Tuning a minibinder against an actinomycete helix-turn-helix protein

A tryptophan sits on a strand at one side of this binding site, with arginines and a histidine in the loops nearby. From there the surface runs across another strand to a helix bearing glutamates, small nonpolar side chains and a tyrosine. The target is a helix-turn-helix domain-containing protein from Actinomycetes, and the starting design was a 67-residue minibinder that met it with two helices. All structures and binding effects described here were predicted by computer, not measured in a lab.

Target sequence: MTTYDVTATREGRWWVLTVPELGIAAQVHRLDEADEVSRSVVAAYLDICESDVAVDVSVLLPETTATLLAEAARDEDAARSALADAGAKRRSAVVSLLESGMTQREAARVLGLSPQRINQLVSRP

Starting binder: SEFLRGLAFDLSKAIGYIRVALKKLEESGENDEEMRKFLEELLEIVEKAMSIVVELDDEEEEAEENN

Backbone model:
Amino acid sequence: MTTYDVTATREGRWWVLTVPELGIAAQVHRLDEADEVSRSVVAAYLDICESDVAVDVSVLLPETTATLLAEAARDEDAARSALADAGAKRRSAVVSLLESGMTQREAARVLGLSPQRINQLVSRP
Amino acid sequence: SEFLRGLAFDLSKAIGYIRVALKKLEESGENDEEMRKFLEELLEIVEKAMSIVVELDDEEEEAEENN
């Protein structure tokens, strides 16, 4: 059984369904109708039973939307990395002060942090 | 409504079948201008009906959300 790829693109109030391999198209009002209508149209084109047709419907996002989603994901990863780097730098700064002979209480005062925060920074890997 | 959803679904199938018929006519290499025009006119009629049904169904859904 051949599975046909179907691309769904939003056009106004409905979805245009394209079957590139066969060069045919259809349309549906709601996306949840796409599987059945696609199978019906493919079956009619090939002159076979709908029960012998399988389809794989994928929504095609506008290129600008897909680009923005990819950029947002990259920005989220960068922000996560920047936060981890900042945490590492804070830990290194506290450790350096303590190695120079400063107490945790003194380091808290110098850095403007709570004693609890100082303890958290030196206790984490 | 359920009636409008069912009608839109049926019209979707009809439009699809008409488009397949037009595709097969093109591929046959037959220069049957009369049949091609008939199918195109039929497609236009059914597409207009679909557009109306879809708009009505969307308007009902929007009205329910705004109540």

Each variant was made from the parent sequence, meaning the best design up to that point, and its mutations were carried forward only if it improved on that parent. All mutations were in the binder.

The first variant was R5P+E55Q+E61Q. Binder R5 formed a salt bridge with target D32 but also lay against the like-charged R30. On the binder's second helix, E55 rested on target R13 and E61 paired with target R30. Scored against the target, the variant showed about the same predicted affinity. P5 only grazed target E33, Q55 stayed on R13, and Q61 nearly let go of R30. Relief of the repulsion between arginines may have offset the lost salt bridges.

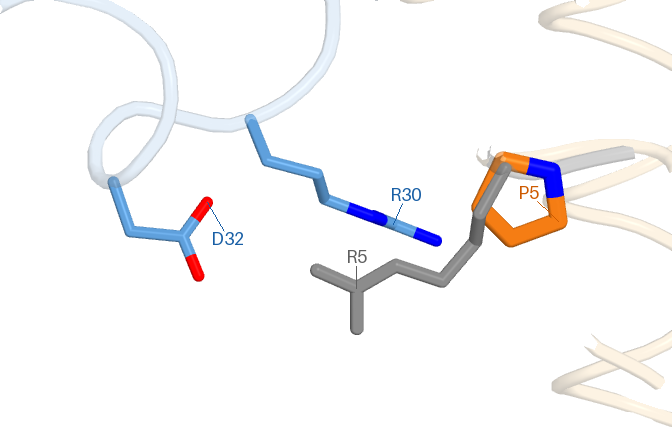
R5P beside target R30 and D32, with the old side chain in gray, the new one in orange and target residues in blue. In every panel, a dashed line is a polar contact in that particular model; some don't hold up in repeat predictions, and the text doesn't count them.

In E27L+V54F+E55M, the mutations replaced a glutamate hydrogen-bonded to target Y45, a valine set against target R13 and H29, and a glutamate touching R13. The variant's modelled grip was looser than before. F54 reached further, to target W14 and V28, and M55 stayed on R13, but L27 could not hydrogen-bond to Y45, and binder K24 lost its bond to that tyrosine's backbone. The lost polar contacts, or too much bulk at position 54, could have been responsible.

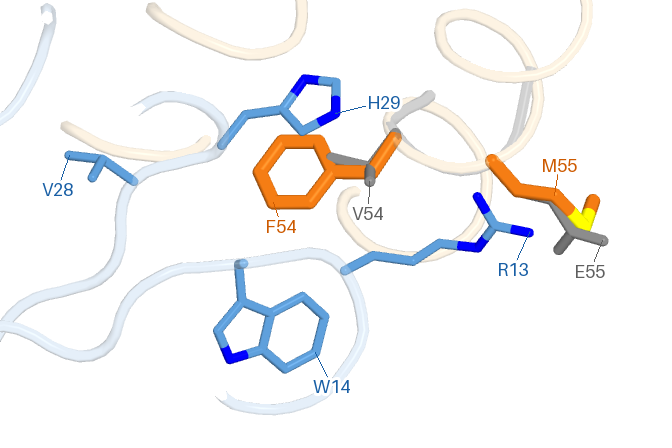
V54F and E55M with target R13, W14, V28 and H29.

Next came K23Q+E47K. Binder K23 lay across target G23, I24 and Y45, while E47 only brushed target Q27. The variant's predicted affinity decreased. Q23 held on to target I24 alone, and K47 made only glancing contact with W14 and Q27. The shorter glutamine probably covered less of the patch, though the charge reversal at position 47 may also have mattered.

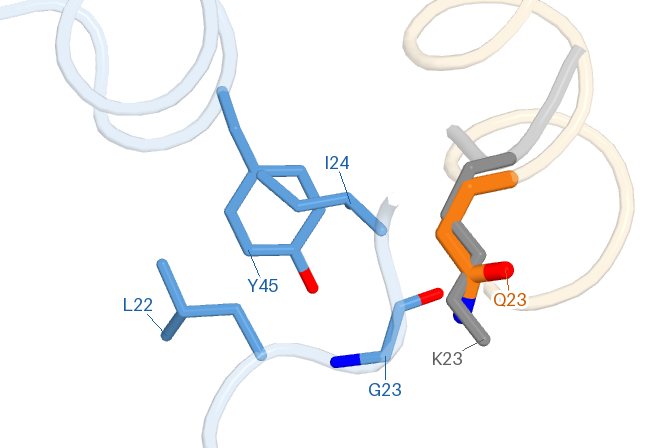
K23Q with target L22, G23, I24 and Y45.

K23H+E47S+E55L changed the same two residues, along with the glutamate resting on target R13. This binder was predicted to engage the target about as tightly as the parent sequence did. H23 kept the lysine's contacts and added a hydrogen bond to the backbone of target L22. S47 had no stable partner, L55 remained on target R13, and binder M50 slipped off W14. A histidine ring appeared able to stand in for the long lysine chain.

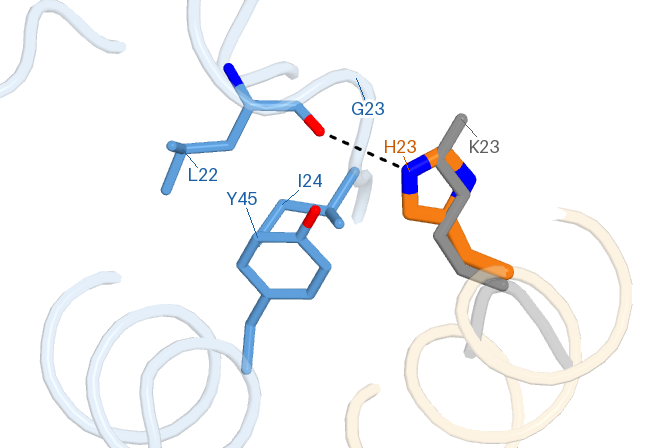
K23H alongside target L22, G23, I24 and Y45.

R5S+K23S put serines in place of the arginine beside target R30 and D32 and the lysine spanning target G23, I24 and Y45. Relative to the parent sequence, the pair was predicted to disfavor complex formation. S5 scarcely reached target E33, and S23 touched only Y45. Since an earlier variant had tolerated the loss of R5, reduced coverage at position 23 seemed the likelier cause.

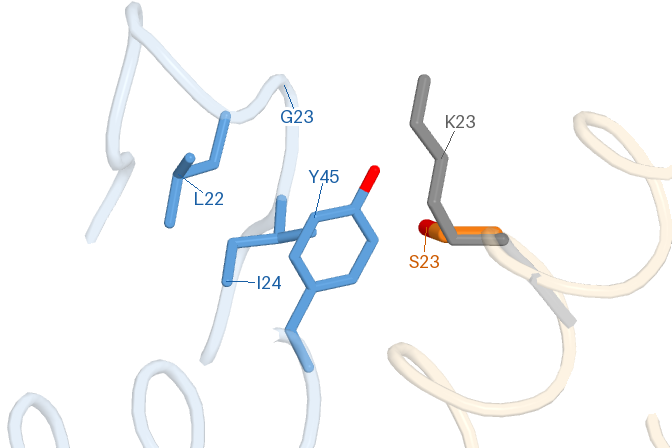
K23S near target L22, G23, I24 and Y45.

R5A+K23N again replaced the arginine paired with target D32 and the lysine on the patch around target I24. Modeling suggested that the binder lost a great deal of affinity. A5 just skimmed target E33, and N23 hydrogen-bonded to the backbone of target G23 but gave up the lysine's packing. A hydrogen bond was apparently a poor substitute for covering that surface.

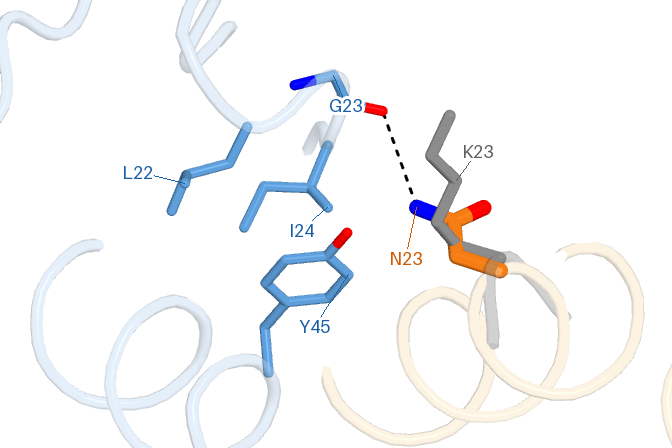
K23N with target L22, G23, I24 and Y45.

K23Q+E47K+M50F combined an earlier pair, near target I24 and Q27 respectively, with a mutation of the methionine lying against target W14 and H29. Scoring showed a predicted gain in affinity, and this variant became the parent sequence. F50 spread over target W14, Q27, V28 and H29, while Q23 touched I24 and Y45 and K47 stayed at the fringe. Because K23Q+E47K alone had fared worse, the credit went to M50F. Its broad aromatic ring probably filled the space beside the tryptophan better than a flexible methionine.

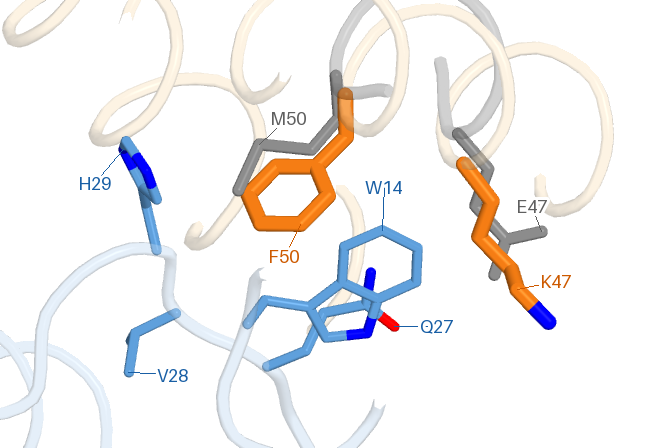
M50F and E47K with target W14, Q27, V28 and H29.

On the new parent, R5L+K47M+D57E altered the arginine next to target R30, the lysine grazing target Q27, and an aspartate that touched target H29 and formed a salt bridge with R30. The computed grip was looser than before. L5 lay on target R30, M47 settled against Q27, and E57 kept the aspartate's contacts. Binder K24 lost its bond to the backbone of target Y45, but packing grew elsewhere, so the contacts offered no clear explanation.

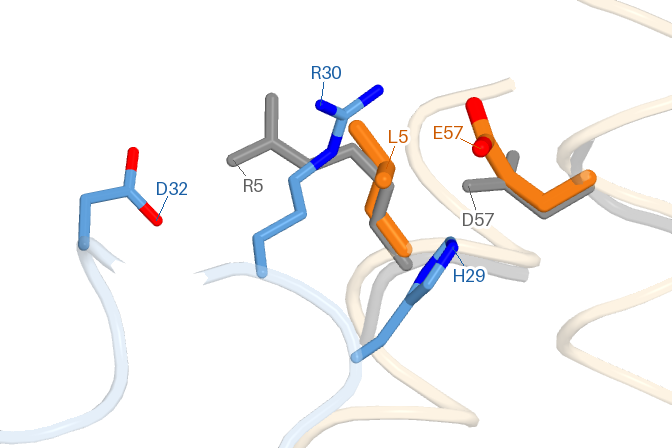
R5L and D57E with target H29, R30 and D32.

S12A+R19Q involved the binder's first helix. S12 hydrogen-bonded to the backbone of target Q27 and touched V28, while R19 lay over target A25 and bonded to Q27. Predicted affinity decreased. A12 retained only the contact with V28, and Q19 hardly reached target A25 and A26. A weaker hold on this strand was a plausible cause, although the two mutations could not be separated.

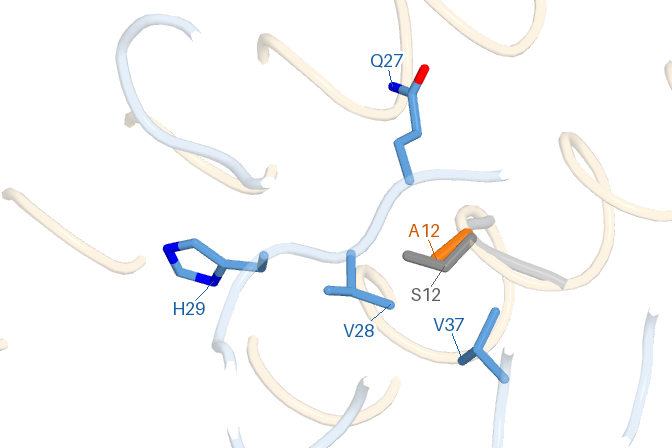
S12A with target Q27, V28, H29 and V37.

K13Q+F50L replaced a lysine salt-bridged to target E36 and the phenylalanine covering target W14, Q27, V28 and H29. This binder was predicted to engage the target far less tightly than the parent sequence did. Q13 found a hydrogen bond to target S40, but L50 reached only W14, and binder S12, S51 and D57 also lost contacts. The result fit a need for a broad ring at position 50, with a possible contribution from K13Q.

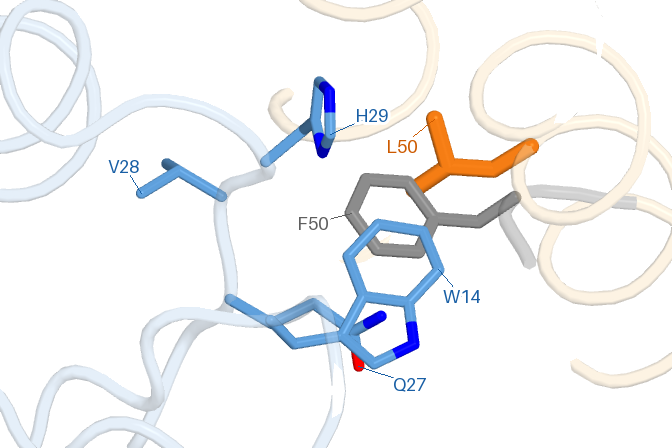
F50L beside target W14, Q27, V28 and H29.

In R5L+R19V+Q23R, the outgoing residues were the arginine against target R30, the arginine on target A25 and Q27, and the glutamine on target I24 and Y45. In the model, the combination seemed to disfavor complex formation. L5 touched target R30, V19 met I24 and A25, and R23 covered G23, I24 and Y45 while bonding to the backbone of L22. Hydrogen bonds to target Q27 and the Y45 backbone disappeared, but these mixed changes did not point to a single cause.

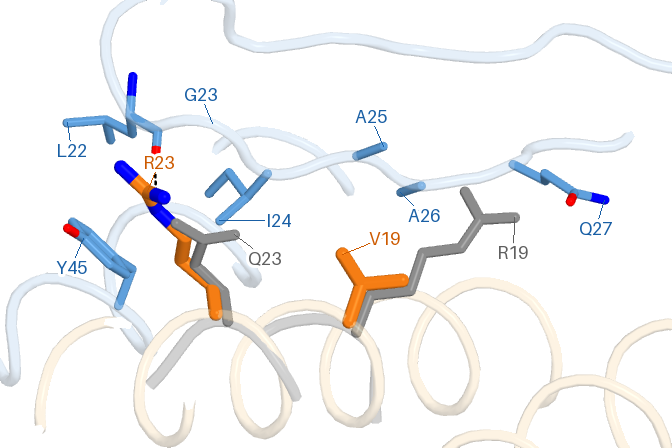
Q23R and R19V with target L22 through Q27 and Y45.

G16E+Q23P+E55D changed a glycine in light contact with target A25, A26 and V41, the glutamine on target I24 and Y45, and the glutamate on target R13. Modeling suggested a large loss of affinity and could not place the binder reliably, so there were no contacts to read. Glutamate may not have fit where glycine faced the target, and proline may have disrupted the first helix.

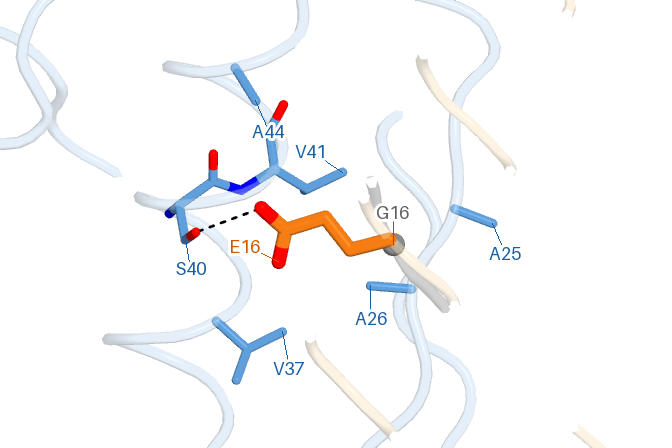
G16E with target A25, A26, V37, S40, V41 and A44.

R5K+V54W exchanged the arginine beside target R30 and the valine against target R13 and H29. When scored, it showed a steep fall in predicted affinity, with no dependable bound arrangement. Arginine to lysine is a mild change, so the bulky tryptophan was the stronger suspect, in keeping with the earlier variant carrying V54F.

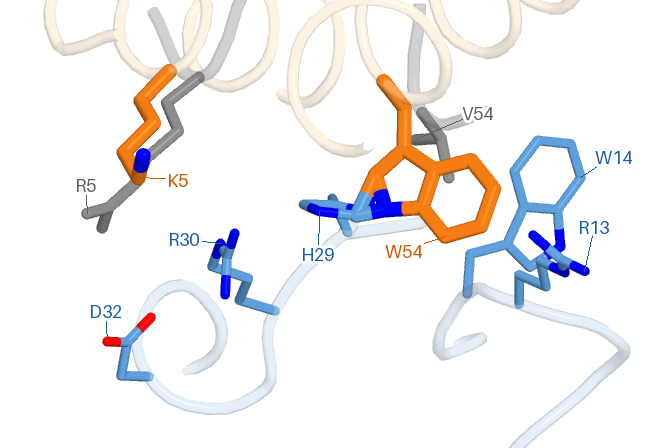
V54W and R5K with target R13, W14, H29, R30 and D32.

K13A+D57N replaced the lysine paired with target E36 and the aspartate that touched target H29 and paired with R30. The variant's expected grip was looser than the parent's. A13 made no lasting contact, while N57 stayed against target H29 and hydrogen-bonded to it. That neutral bond probably did not make up for the charge pairing that was removed.

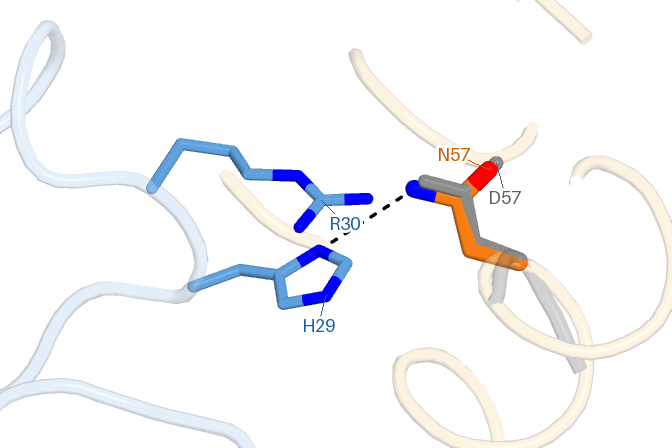
D57N beside target H29 and R30.

S12W+G16V+K24V ran along the first helix, where S12 met target Q27 and V28, G16 skimmed target A25, A26 and V41, and K24 bonded to the backbone of target A44 and Y45. This binder was predicted to engage the target far less tightly than the parent sequence did, and its placement was uncertain. Larger side chains at positions 12 and 16 may have held the helix off the target, and a valine side chain could not supply the lysine's hydrogen bonds.

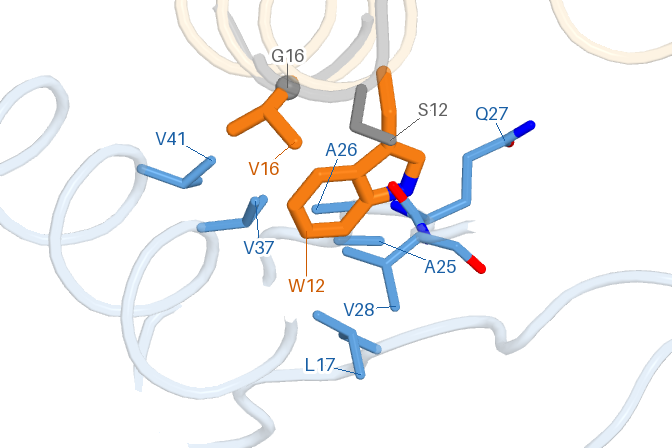
S12W and G16V, laid onto the parent's pose, with target L17, A25, A26, Q27, V28, V37 and V41.

I15D+D58V altered an isoleucine resting on target Q27 and an aspartate that formed a salt bridge with target R13 and a hydrogen bond with H29. The pair was predicted to strongly disfavor complex formation. D15 stayed on target Q27 and gained a hydrogen bond to it, whereas V58 merely leaned on R13. Losing the polar contacts at position 58 and paying to shield a new charge from water at position 15 were both plausible costs.

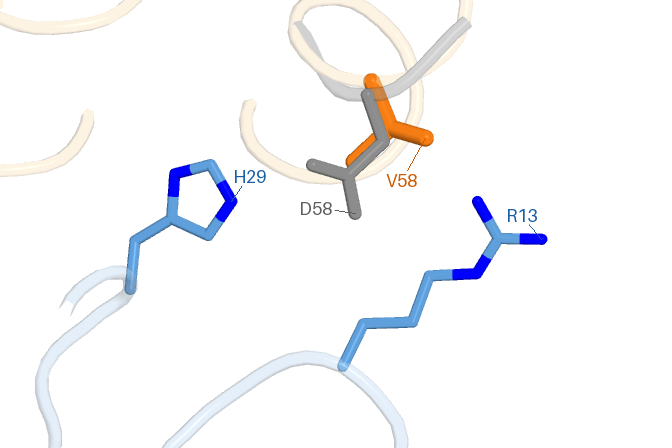
D58V with target R13 and H29.

S12G+D57E changed the serine that met the backbone of target Q27 and touched V28, and the aspartate at target H29 and R30. Modeling suggested that the binder gained affinity, and it became the parent sequence. G12 only brushed target A26 and Q27, while E57 kept the salt bridge to R30 and added a hydrogen bond to H29. Binder Y17 and V20 gained contact with target V41, and V20 with I24 too, although hydrogen bonds to Q27 and A44 were lost. Glycine may have let the helix settle closer, or the longer glutamate may have suited the loop better. D57E had also appeared in a losing variant, so neither mutation could take sole credit.

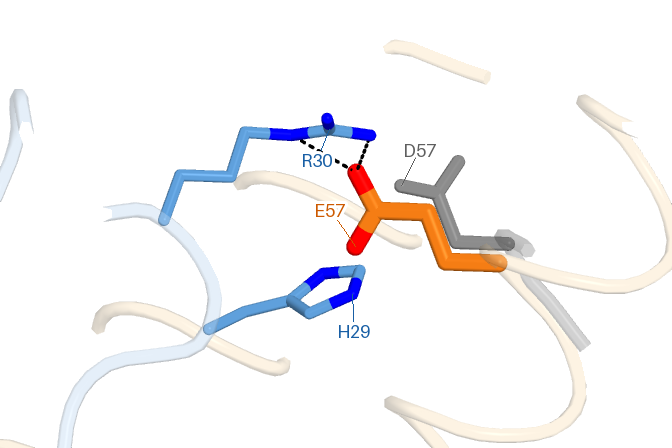
D57E beside target H29 and R30.

F9L+S51A+E60A replaced a phenylalanine lying along target E33, E36 and V37, a serine against target W14, and a glutamate with no regular partner. Scoring showed essentially no change in predicted affinity, so the parent was kept. L9 touched only target E33, A51 stayed on W14, and A60 remained clear of the target. Binder K13 regained its salt bridge to target E36, which may have compensated for the smaller side chain at position 9.

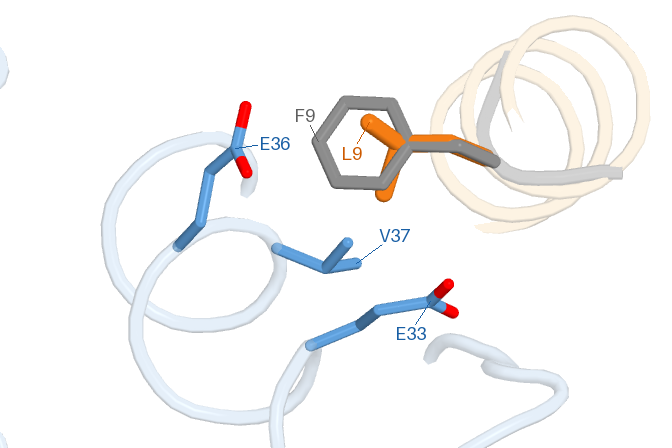
F9L with target E33, E36 and V37.

The best design overall was the starting binder with S12G+K23Q+E47K+M50F+D57E. It was predicted to bind better than the start, with a confidently modelled interface.

Final binder: SEFLRGLAFDLGKAIGYIRVALQKLEESGENDEEMRKFLEELLEIVKKAFSIVVELEDEEEEAEENN

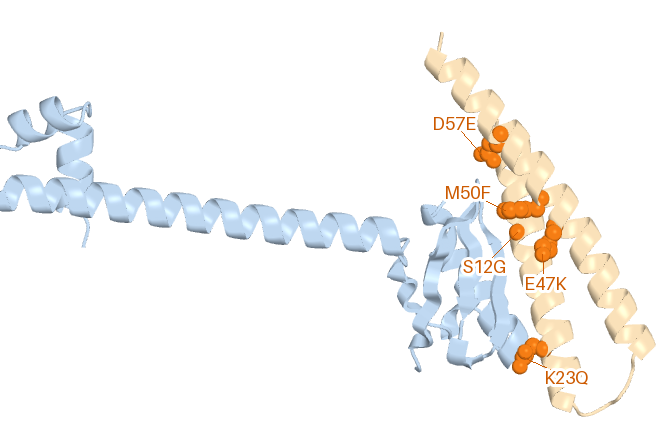
The final complex, with the target in pale blue, the binder in pale orange and side chains that differ from the start as orange spheres.

For this target, the predictions most clearly favored phenylalanine at binder position 50, against target W14, Q27 and V28. Further along that helix, they favored a compact valine at 54 and acidic residues at 57 and 58, where carboxylates could pair with target R30 and R13 and hydrogen-bond to H29.

On the first helix, the favored design had glycines at 12 and 16 facing the target's strand, a nonpolar I15 on target Q27, and Y17 and V20 around target V41. Binder K24 and E27 supplied hydrogen bonds to target Y45. Position 23 seemed to want enough side chain to cover target I24 and Y45, and its glutamine was carried along with M50F without ever showing an advantage over lysine. Positions 5, 9, 47, 51, 55, 60 and 61 each accepted a change in at least one combination.

The predictions argued against aromatic bulk at 54, large residues at 12 or 16, a short side chain or proline at 23, and removing the negative charge at 57 or 58. Those warnings all came from variants with several mutations, so they are less certain than the preference for phenylalanine beside the target's tryptophan.